Design review of a minibinder against an N-acetyltransferase domain-containing protein

The target was an N-acetyltransferase domain-containing protein, or possibly one domain of it, with this sequence: MSSSAIIPLRQQPQRAEEIAHFLFQEWHQLDNWADPLEVAERLHQRNLPGSVGFTLLALSDSGELSGTASVIEYELSDNPARRYWLGEVFTLAEWRGQGIGSRLVNACIAHARQQGVAELWLYTPDRQALYRRLGWREVEQREVNGEWVSVMVRAL

The starting design was a minibinder of 90 residues: SNLYDVKDAVLEIMKEDSKKERKKIYHKILFLLVENSSSIRPDKSLMLGNILIAAVKKGKTKEQRQAYHQAFLNVLDIAIAENEERLRRQ

The two are predicted to dock like this:
Amino acid sequence: MSSSAIIPLRQQPQRAEEIAHFLFQEWHQLDNWADPLEVAERLHQRNLPGSVGFTLLALSDSGELSGTASVIEYELSDNPARRYWLGEVFTLAEWRGQGIGSRLVNACIAHARQQGVAELWLYTPDRQALYRRLGWREVEQREVNGEWVSVMVRAL
Amino acid sequence: SNLYDVKDAVLEIMKEDSKKERKKIYHKILFLLVENSSSIRPDKSLMLGNILIAAVKKGKTKEQRQAYHQAFLNVLDIAIAENEERLRRQ
Repeated sequence: MSSSAIIPLRQQPQRAEEIAHFLFQEWHQLDNWADPLEVAERLHQRNLPGSVGFTLLALSDSGELSGTASVIEYELSDNPARRYWLGEVFTLAEWRGQGIGSRLVNACIAHARQQGVAELWLYTPDRQALYRRLGWREVEQREVNGEWVSVMVRAL
Repeated sequence: SNLYDVKDAVLEIMKEDSKKERKKIYHKILFLLVENSSSIRPDKSLMLGNILIAAVKKGKTKEQRQAYHQAFLNVLDIAIAENEERLRRQ
């Protein structure tokens, strides 16, 4: 697959419902993603001008959504020092195995750095090796939404 | 594309008095909107998504919900007409 274009949701804000639908399909068993209209609303809110948080889309050559990733303020909110989080990283099943996820993550890093974000947090139950290769280090393990996860951080 | 399926779902929710059943129909409308999004111009798609969210968040009374549902139908009818004109030109 040749390169997918990676653009901010701000450039195609009408895609928020499409992204919300796919995030719902993937994670609807978790409370934060159980209502696709609530997911769509917070995508629109994150997309408002002046927000440091943002959502990126990966689009195929034909304009189909192939993946998404976001930078989210306080995705976990119990530690105020951990402000900005990489989250909602998702590649559609038919587009997996082509490096789109890594390209989205790298694009999130570049955009967050441009906005003066000093460090980027994430949590993952099973992608620790991927994020280590991309420069994250593990800080702790804890339970989130009934799963044991690694909380990881990257300096930008 | 089948934008009339979206319209049918909106007409269905306009007749639904149960809060639990309305939630299911709102999810159906969202799914149908996404499934048919290539048949809707981007500006109309954005308006439809925003009205749907507003119906859920701000439609506390039957009268309020019906106003949002009617606004959705008004925009959807424009989107249907736009899509039929586009198909006529092919």

The site on the target was mostly helical. One stretch contributed Pro13, Gln14, Glu17, Glu18, Ala20, His21 and Phe24. Another began with Asp35, in a loop, and continued through the helical residues Pro36, Leu37, Glu38, Ala40, Glu41 and His44. The surface thus mixed nonpolar side chains and rings with many acidic groups.

All structures and binding outcomes described here were computed predictions, and none was measured in an experiment. Each mutant was made from the best design so far, called the incumbent, and compared with it. The first incumbent was the starting design, which could not be placed on the target with confidence.

1. L30M, in the binder's second helix, was predicted to be deleterious. The mutation exchanged a branched leucine for a more flexible methionine of similar volume, keeping the position hydrophobic. Neither design had a reliable placement on the target, so the decline could not be traced to a particular contact. The binder kept Leu30.

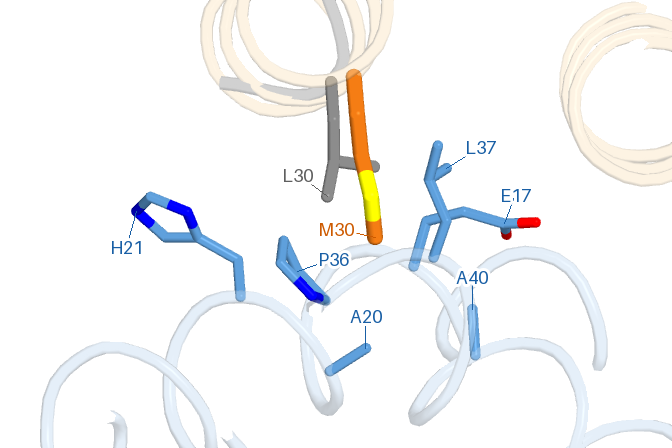
Close-up of L30M, with the old side chain in gray, the new one in orange, and target residues Glu17, Ala20, His21, Pro36, Leu37 and Ala40 in blue. Only one of the repeated predictions is pictured each time, with dashes for its possible hydrogen bonds; the description keeps to bonds found in a majority of the models.

2. With I53H, in the binder's third helix, predicted affinity decreased. Histidine put a polar ring, which needs hydrogen-bond partners when buried, in place of a purely hydrocarbon side chain. A preference for nonpolar character was a possible explanation, but the binding geometry was uncertain both before and after. Ile53 was retained.

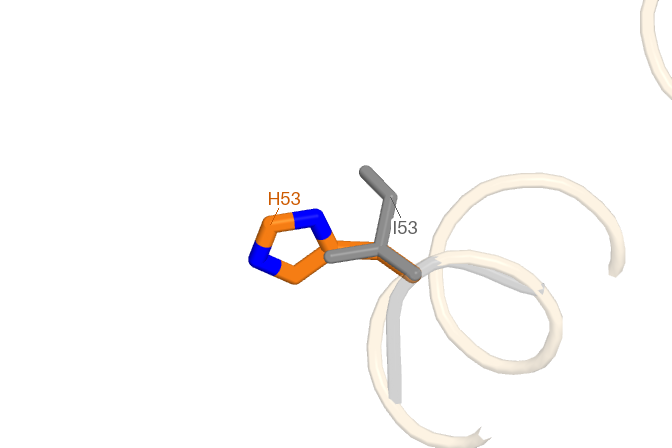
Close-up of I53H, with the old binder laid onto the new pose and no target residue near enough to be drawn.

3. L46F, also in the third helix, gave a mutant that was expected to be a weaker binder than the incumbent. Phenylalanine preserved the hydrophobic character of leucine but was larger and flatter. With neither complex confidently modelled, there was no telling whether the ring suited the target poorly or disturbed the binder itself. The mutation was dropped.

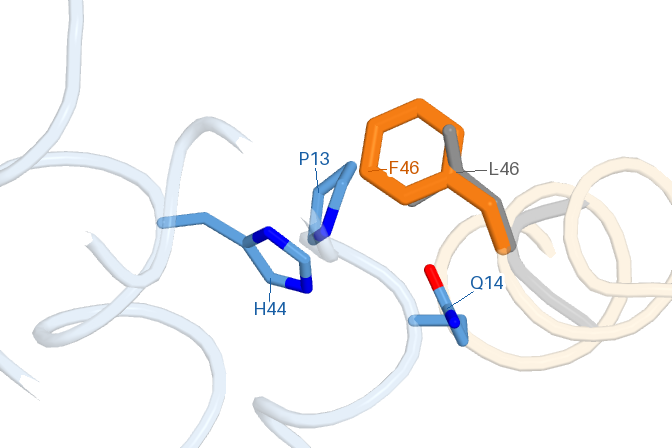
Close-up of L46F with target residues Pro13, Gln14 and His44.

4. The P42I mutant was predicted to bind more weakly. The binder's Pro42 lay early in the third helix. Proline restricts the backbone and is often well tolerated where a helix begins, so isoleucine may have removed a useful constraint. That remained conjecture, since neither design offered dependable contacts, and the proline stayed.

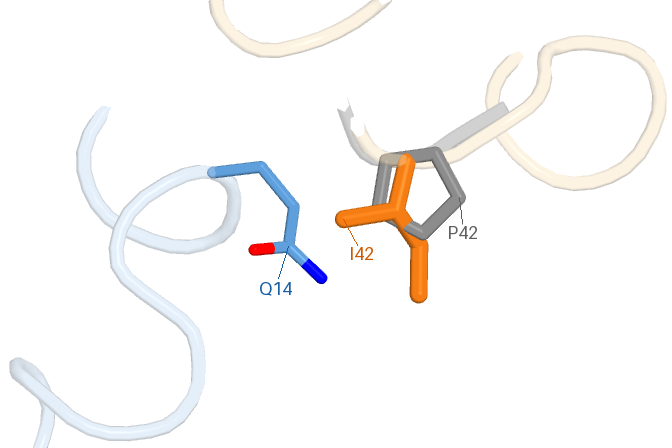
Close-up of P42I with target residue Gln14.

5. F31I, in the binder's second helix, lowered predicted affinity. A broad aromatic face gave way to a smaller side chain that branches close to the backbone. The loss of packing surface might have mattered, although the binder's position on the target was unresolved with either residue. Phe31 remained in place.

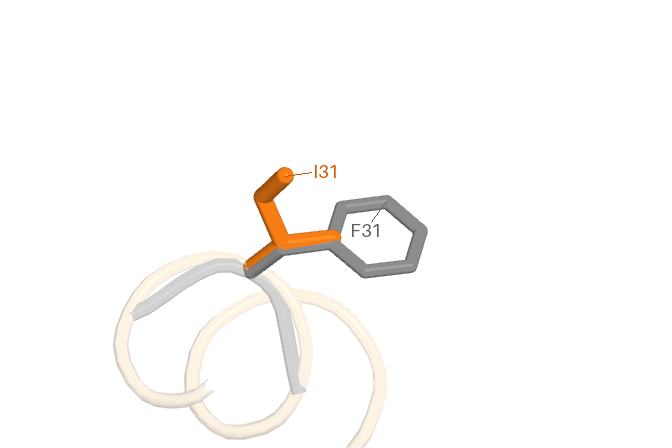
Close-up of F31I, with the old binder superimposed on the new pose and no target residue within drawing range.

6. V34L, about a turn further along the same helix, was predicted to be deleterious. Leucine is a carbon larger than valine and generally favors helices more, yet these properties brought no net benefit here. The modelled interfaces were too uncertain to show why, and the binder kept Val34.

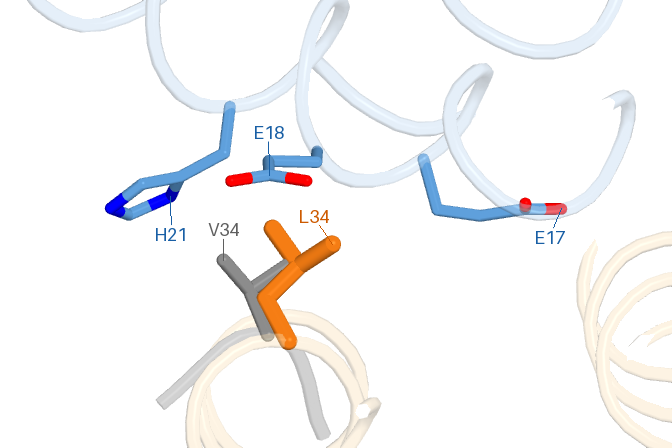
Close-up of V34L with target residues Glu17, Glu18 and His21.

7. After H27I, in the second helix, the design was expected to be a weaker binder. Histidine can donate or accept a hydrogen bond through its ring, whereas the isoleucine side chain can do neither. No trustworthy pose was available for either design to show whether such a bond had been lost. The mutation was not carried forward.

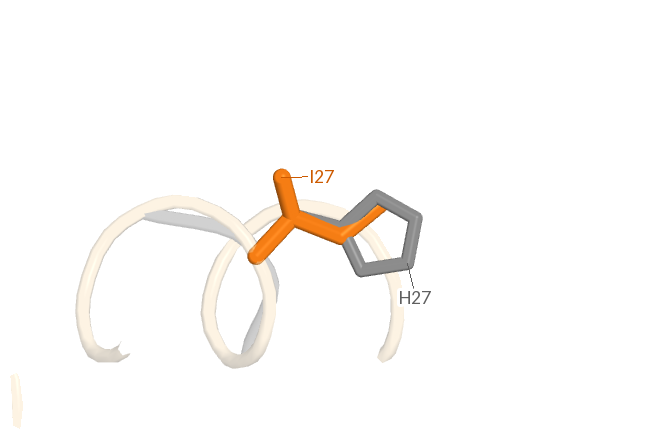
Close-up of H27I, with the old binder laid onto the new pose and no target residue close enough to appear.

8. L30E made the binder's position 30 acidic, and predicted affinity decreased. A carboxylate is costly to bury and could have been repelled by a site already rich in acids, though this was an inference from chemistry alone, as both placements were doubtful. Charge could not account for the earlier decline with methionine, which suggested that shape mattered too. Leu30 was again retained.

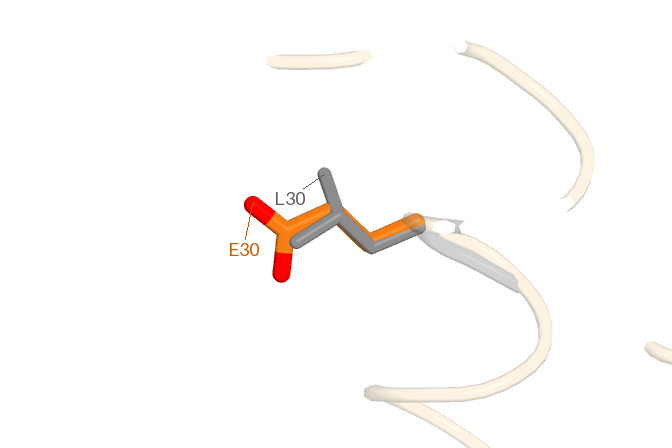
Close-up of L30E, with the old binder overlaid on the new pose and no target residue near enough to show.

9. The H27L mutant was predicted to bind more weakly than the incumbent. Neither had a well-defined position on the target. Leucine suits a helix better than isoleucine does, so the decline with both pointed to the loss of histidine's polarity or flat ring more than to helix stability. The binder kept His27.

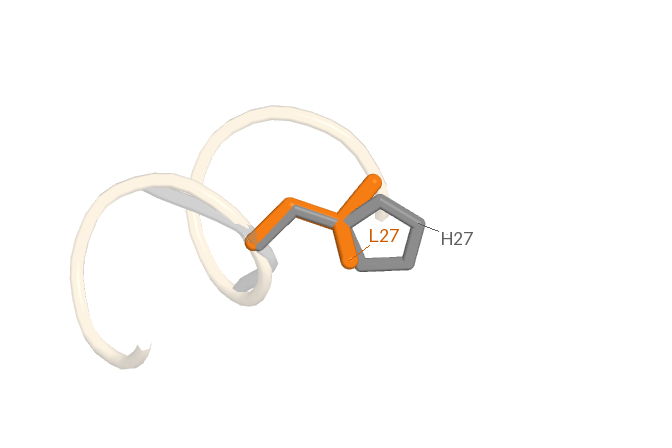
Close-up of H27L, with the old binder fitted onto the new pose and no target residue close enough to be drawn.

10. K23Y, earlier in the binder's second helix, was predicted to be deleterious. It replaced a flexible, positively charged side chain with a neutral aromatic one. Lysine may have offered general attraction to the acidic site, but there were no reliable contacts in either model to support that idea. Lys23 stayed.

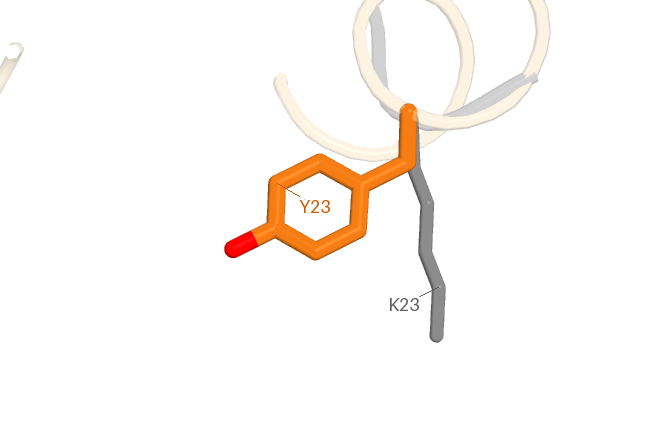
Close-up of K23Y, with the old binder laid onto the new pose and no target residue within drawing range.

11. With Y26I, also in the second helix, predicted affinity decreased. The mutation removed both the ring and the hydroxyl of tyrosine and left a branched, nonpolar side chain. The arrangement of the complex was still uncertain, so contacts could not explain the result. The starting design remained the incumbent.

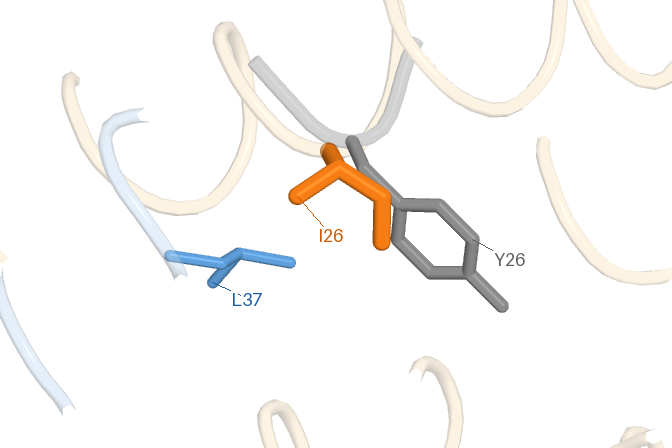
Close-up of Y26I with target residue Leu37.

12. The L30F mutant was predicted to bind far more tightly. Where the leucine design had lacked a dependable pose, the binder's Phe30 now rested against target residues Glu17, His21, Pro36 and Leu37, spanning both stretches of the site. Aromatic rings pack well against proline, histidine and leucine, and against the hydrocarbon part of glutamate. A broad, rigid ring probably bridged this patch in a way that leucine, methionine and glutamate could not. The mutant became the incumbent.

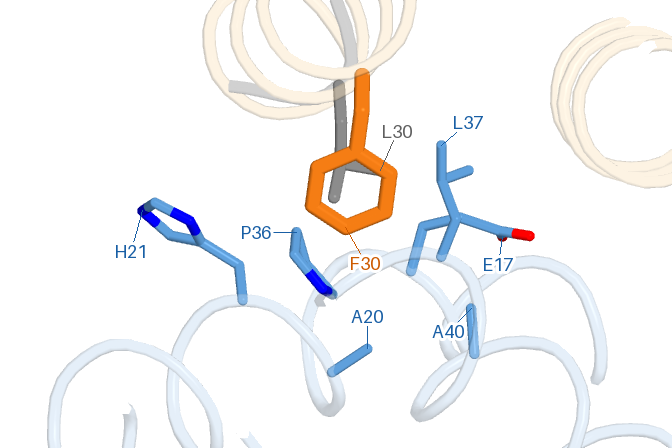
Close-up of L30F with target residues Glu17, Ala20, His21, Pro36, Leu37 and Ala40.

13. G49Q, in the third helix of the Phe30 design, caused a large decrease in predicted affinity. The binder's Gly49 had only grazed the target's Glu17, yet with glutamine there the complex could no longer be modelled with confidence. Glycine presumably allowed the helix to approach the target closely, leaving too little room for a long side chain. A position with very little contact could therefore still be tightly constrained. Gly49 was kept.

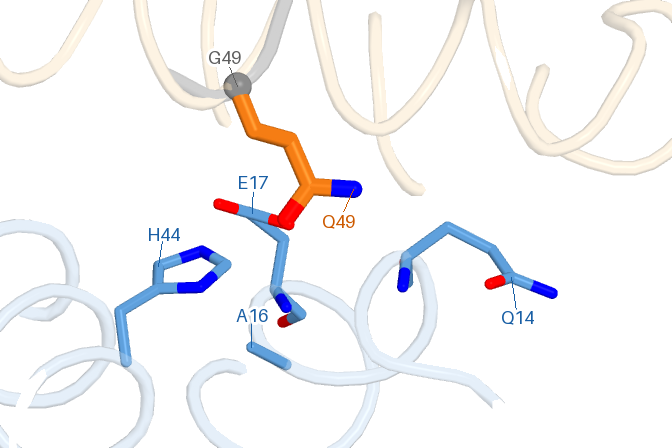
Close-up of G49Q, with the mutant laid onto the earlier design's pose beside target residues Gln14, Ala16, Glu17 and His44.

14. Y26S, in the second helix, was predicted to be beneficial. Tyrosine and serine each made only marginal contact with the target's Leu37, so the position's own contacts did not explain the gain. A turn away, however, the binder's Phe30 gained packing against the target's Ala20. A small polar residue may have let the helix settle closer, which the bulkier isoleucine might not have allowed, although that mutation had been tested without Phe30. The new incumbent carried Y26S and L30F.

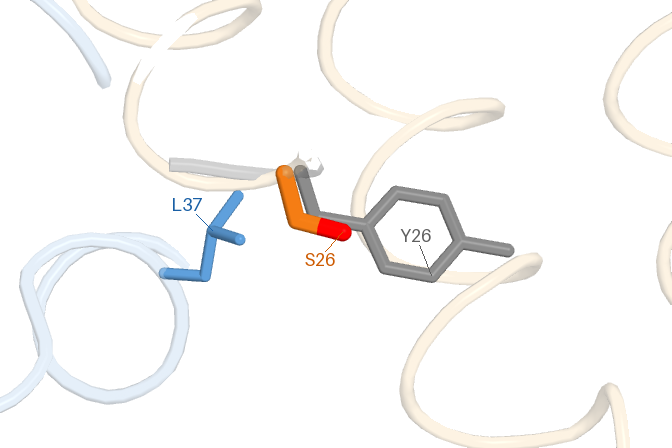
Close-up of Y26S with target residue Leu37.

15. L46F, this time alongside Ser26 and Phe30, was expected to give a weaker binder. The binder's Leu46 had lain against target residues Pro13 and Gln14, and phenylalanine kept those contacts while also reaching His44. The contacts alone thus gave no reason for the decline. Since the same mutation had also fared worse in the starting design, the ring may have been too bulky or rigid for this part of the third helix. Leu46 was retained.

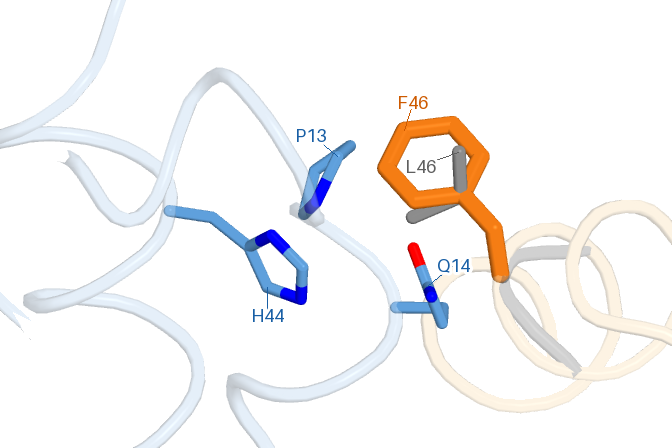
Close-up of L46F with Pro13, Gln14 and His44 of the target.

16. V56Y, in the third helix, caused a large increase in predicted affinity. The binder's Val56 had scarcely reached the target's Leu37, whereas Tyr56 packed against both Leu37 and Asp35 and formed a hydrogen bond to Asp35. Next to it, the binder's Lys57 gained packing against the target's Glu38. Tyrosine seemed suited to this mixed patch because it offered a ring to cover the leucine and a hydroxyl to pair with the aspartate. The mutation was kept.

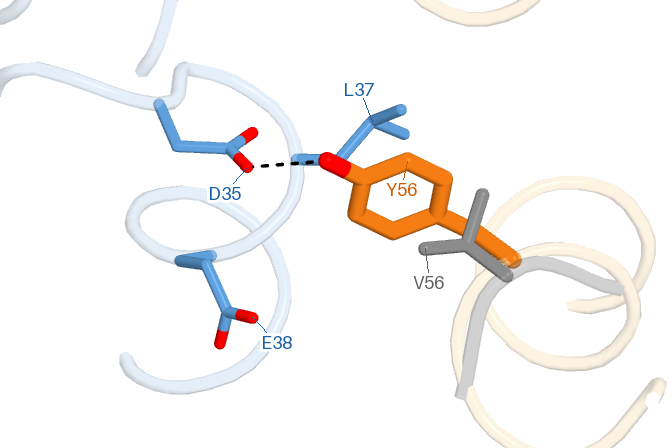
Close-up of V56Y with target residues Asp35, Leu37 and Glu38.

The best design overall combined Y26S, L30F and V56Y. It had a confidently modelled interface and was predicted to bind far more tightly than the starting design.

Its sequence was: SNLYDVKDAVLEIMKEDSKKERKKISHKIFFLLVENSSSIRPDKSLMLGNILIAAYKKGKTKEQRQAYHQAFLNVLDIAIAENEERLRRQ

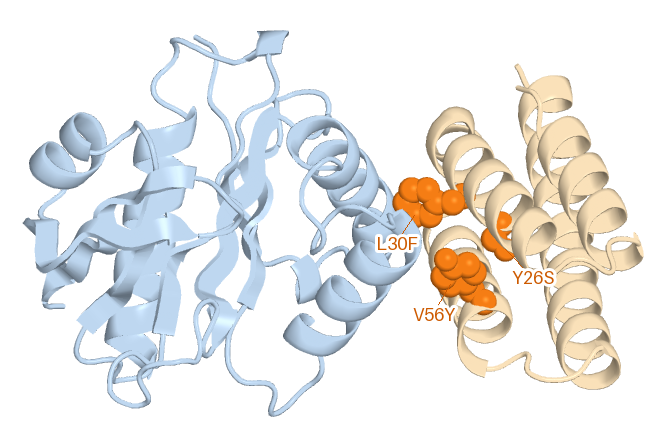
The whole final complex, with the target in pale blue, the binder in pale orange, and the side chains that differ from the start as orange spheres.

The predictions favored a binder that presented its second and third helices to the site, with aromatic side chains over the target's nonpolar residues. On the second helix, position 30 did best with phenylalanine, which covered target residues Glu17, Ala20, His21, Pro36 and Leu37. Beside it, the binder's Phe31 met the target's His21, Phe24 and Pro36, and the compact Val34 lay against Glu17 and His21. The binder's His27 packed against Asp35 and Pro36 and hydrogen-bonded to Asp35, which offered a plausible reason why aliphatic replacements had fared worse.

On the third helix, the binder's Pro42 touched the target's Gln14, and Leu46 covered Pro13 and Gln14. Nonpolar packing continued with the binder's Leu52 on the target's Leu37, and Ile53 on Ala40 and Glu41. Position 56 favored tyrosine, with its reach and its hydrogen bond to the target's Asp35, while the binder's Lys57 formed salt bridges with Glu38 and Glu41. Leu52 and Lys57 were never varied, so their value was inferred from contacts alone.

The predictions also favored small residues in places, namely glycine at binder position 49 and serine at 26. The clearest changes to avoid were a long side chain such as glutamine at 49 and phenylalanine at 46. More tentatively, because the poses were uncertain, the predictions disfavored methionine or glutamate at 30, aliphatic residues at 27, isoleucine at 26, 31 or 42, leucine at 34, histidine at 53 and tyrosine at 23. Overall, they favored aromatic packing around the target's His21, Pro36 and Leu37, hydrogen-bond partners for its Asp35, and little bulk where the binder passed close to its Glu17 at position 49.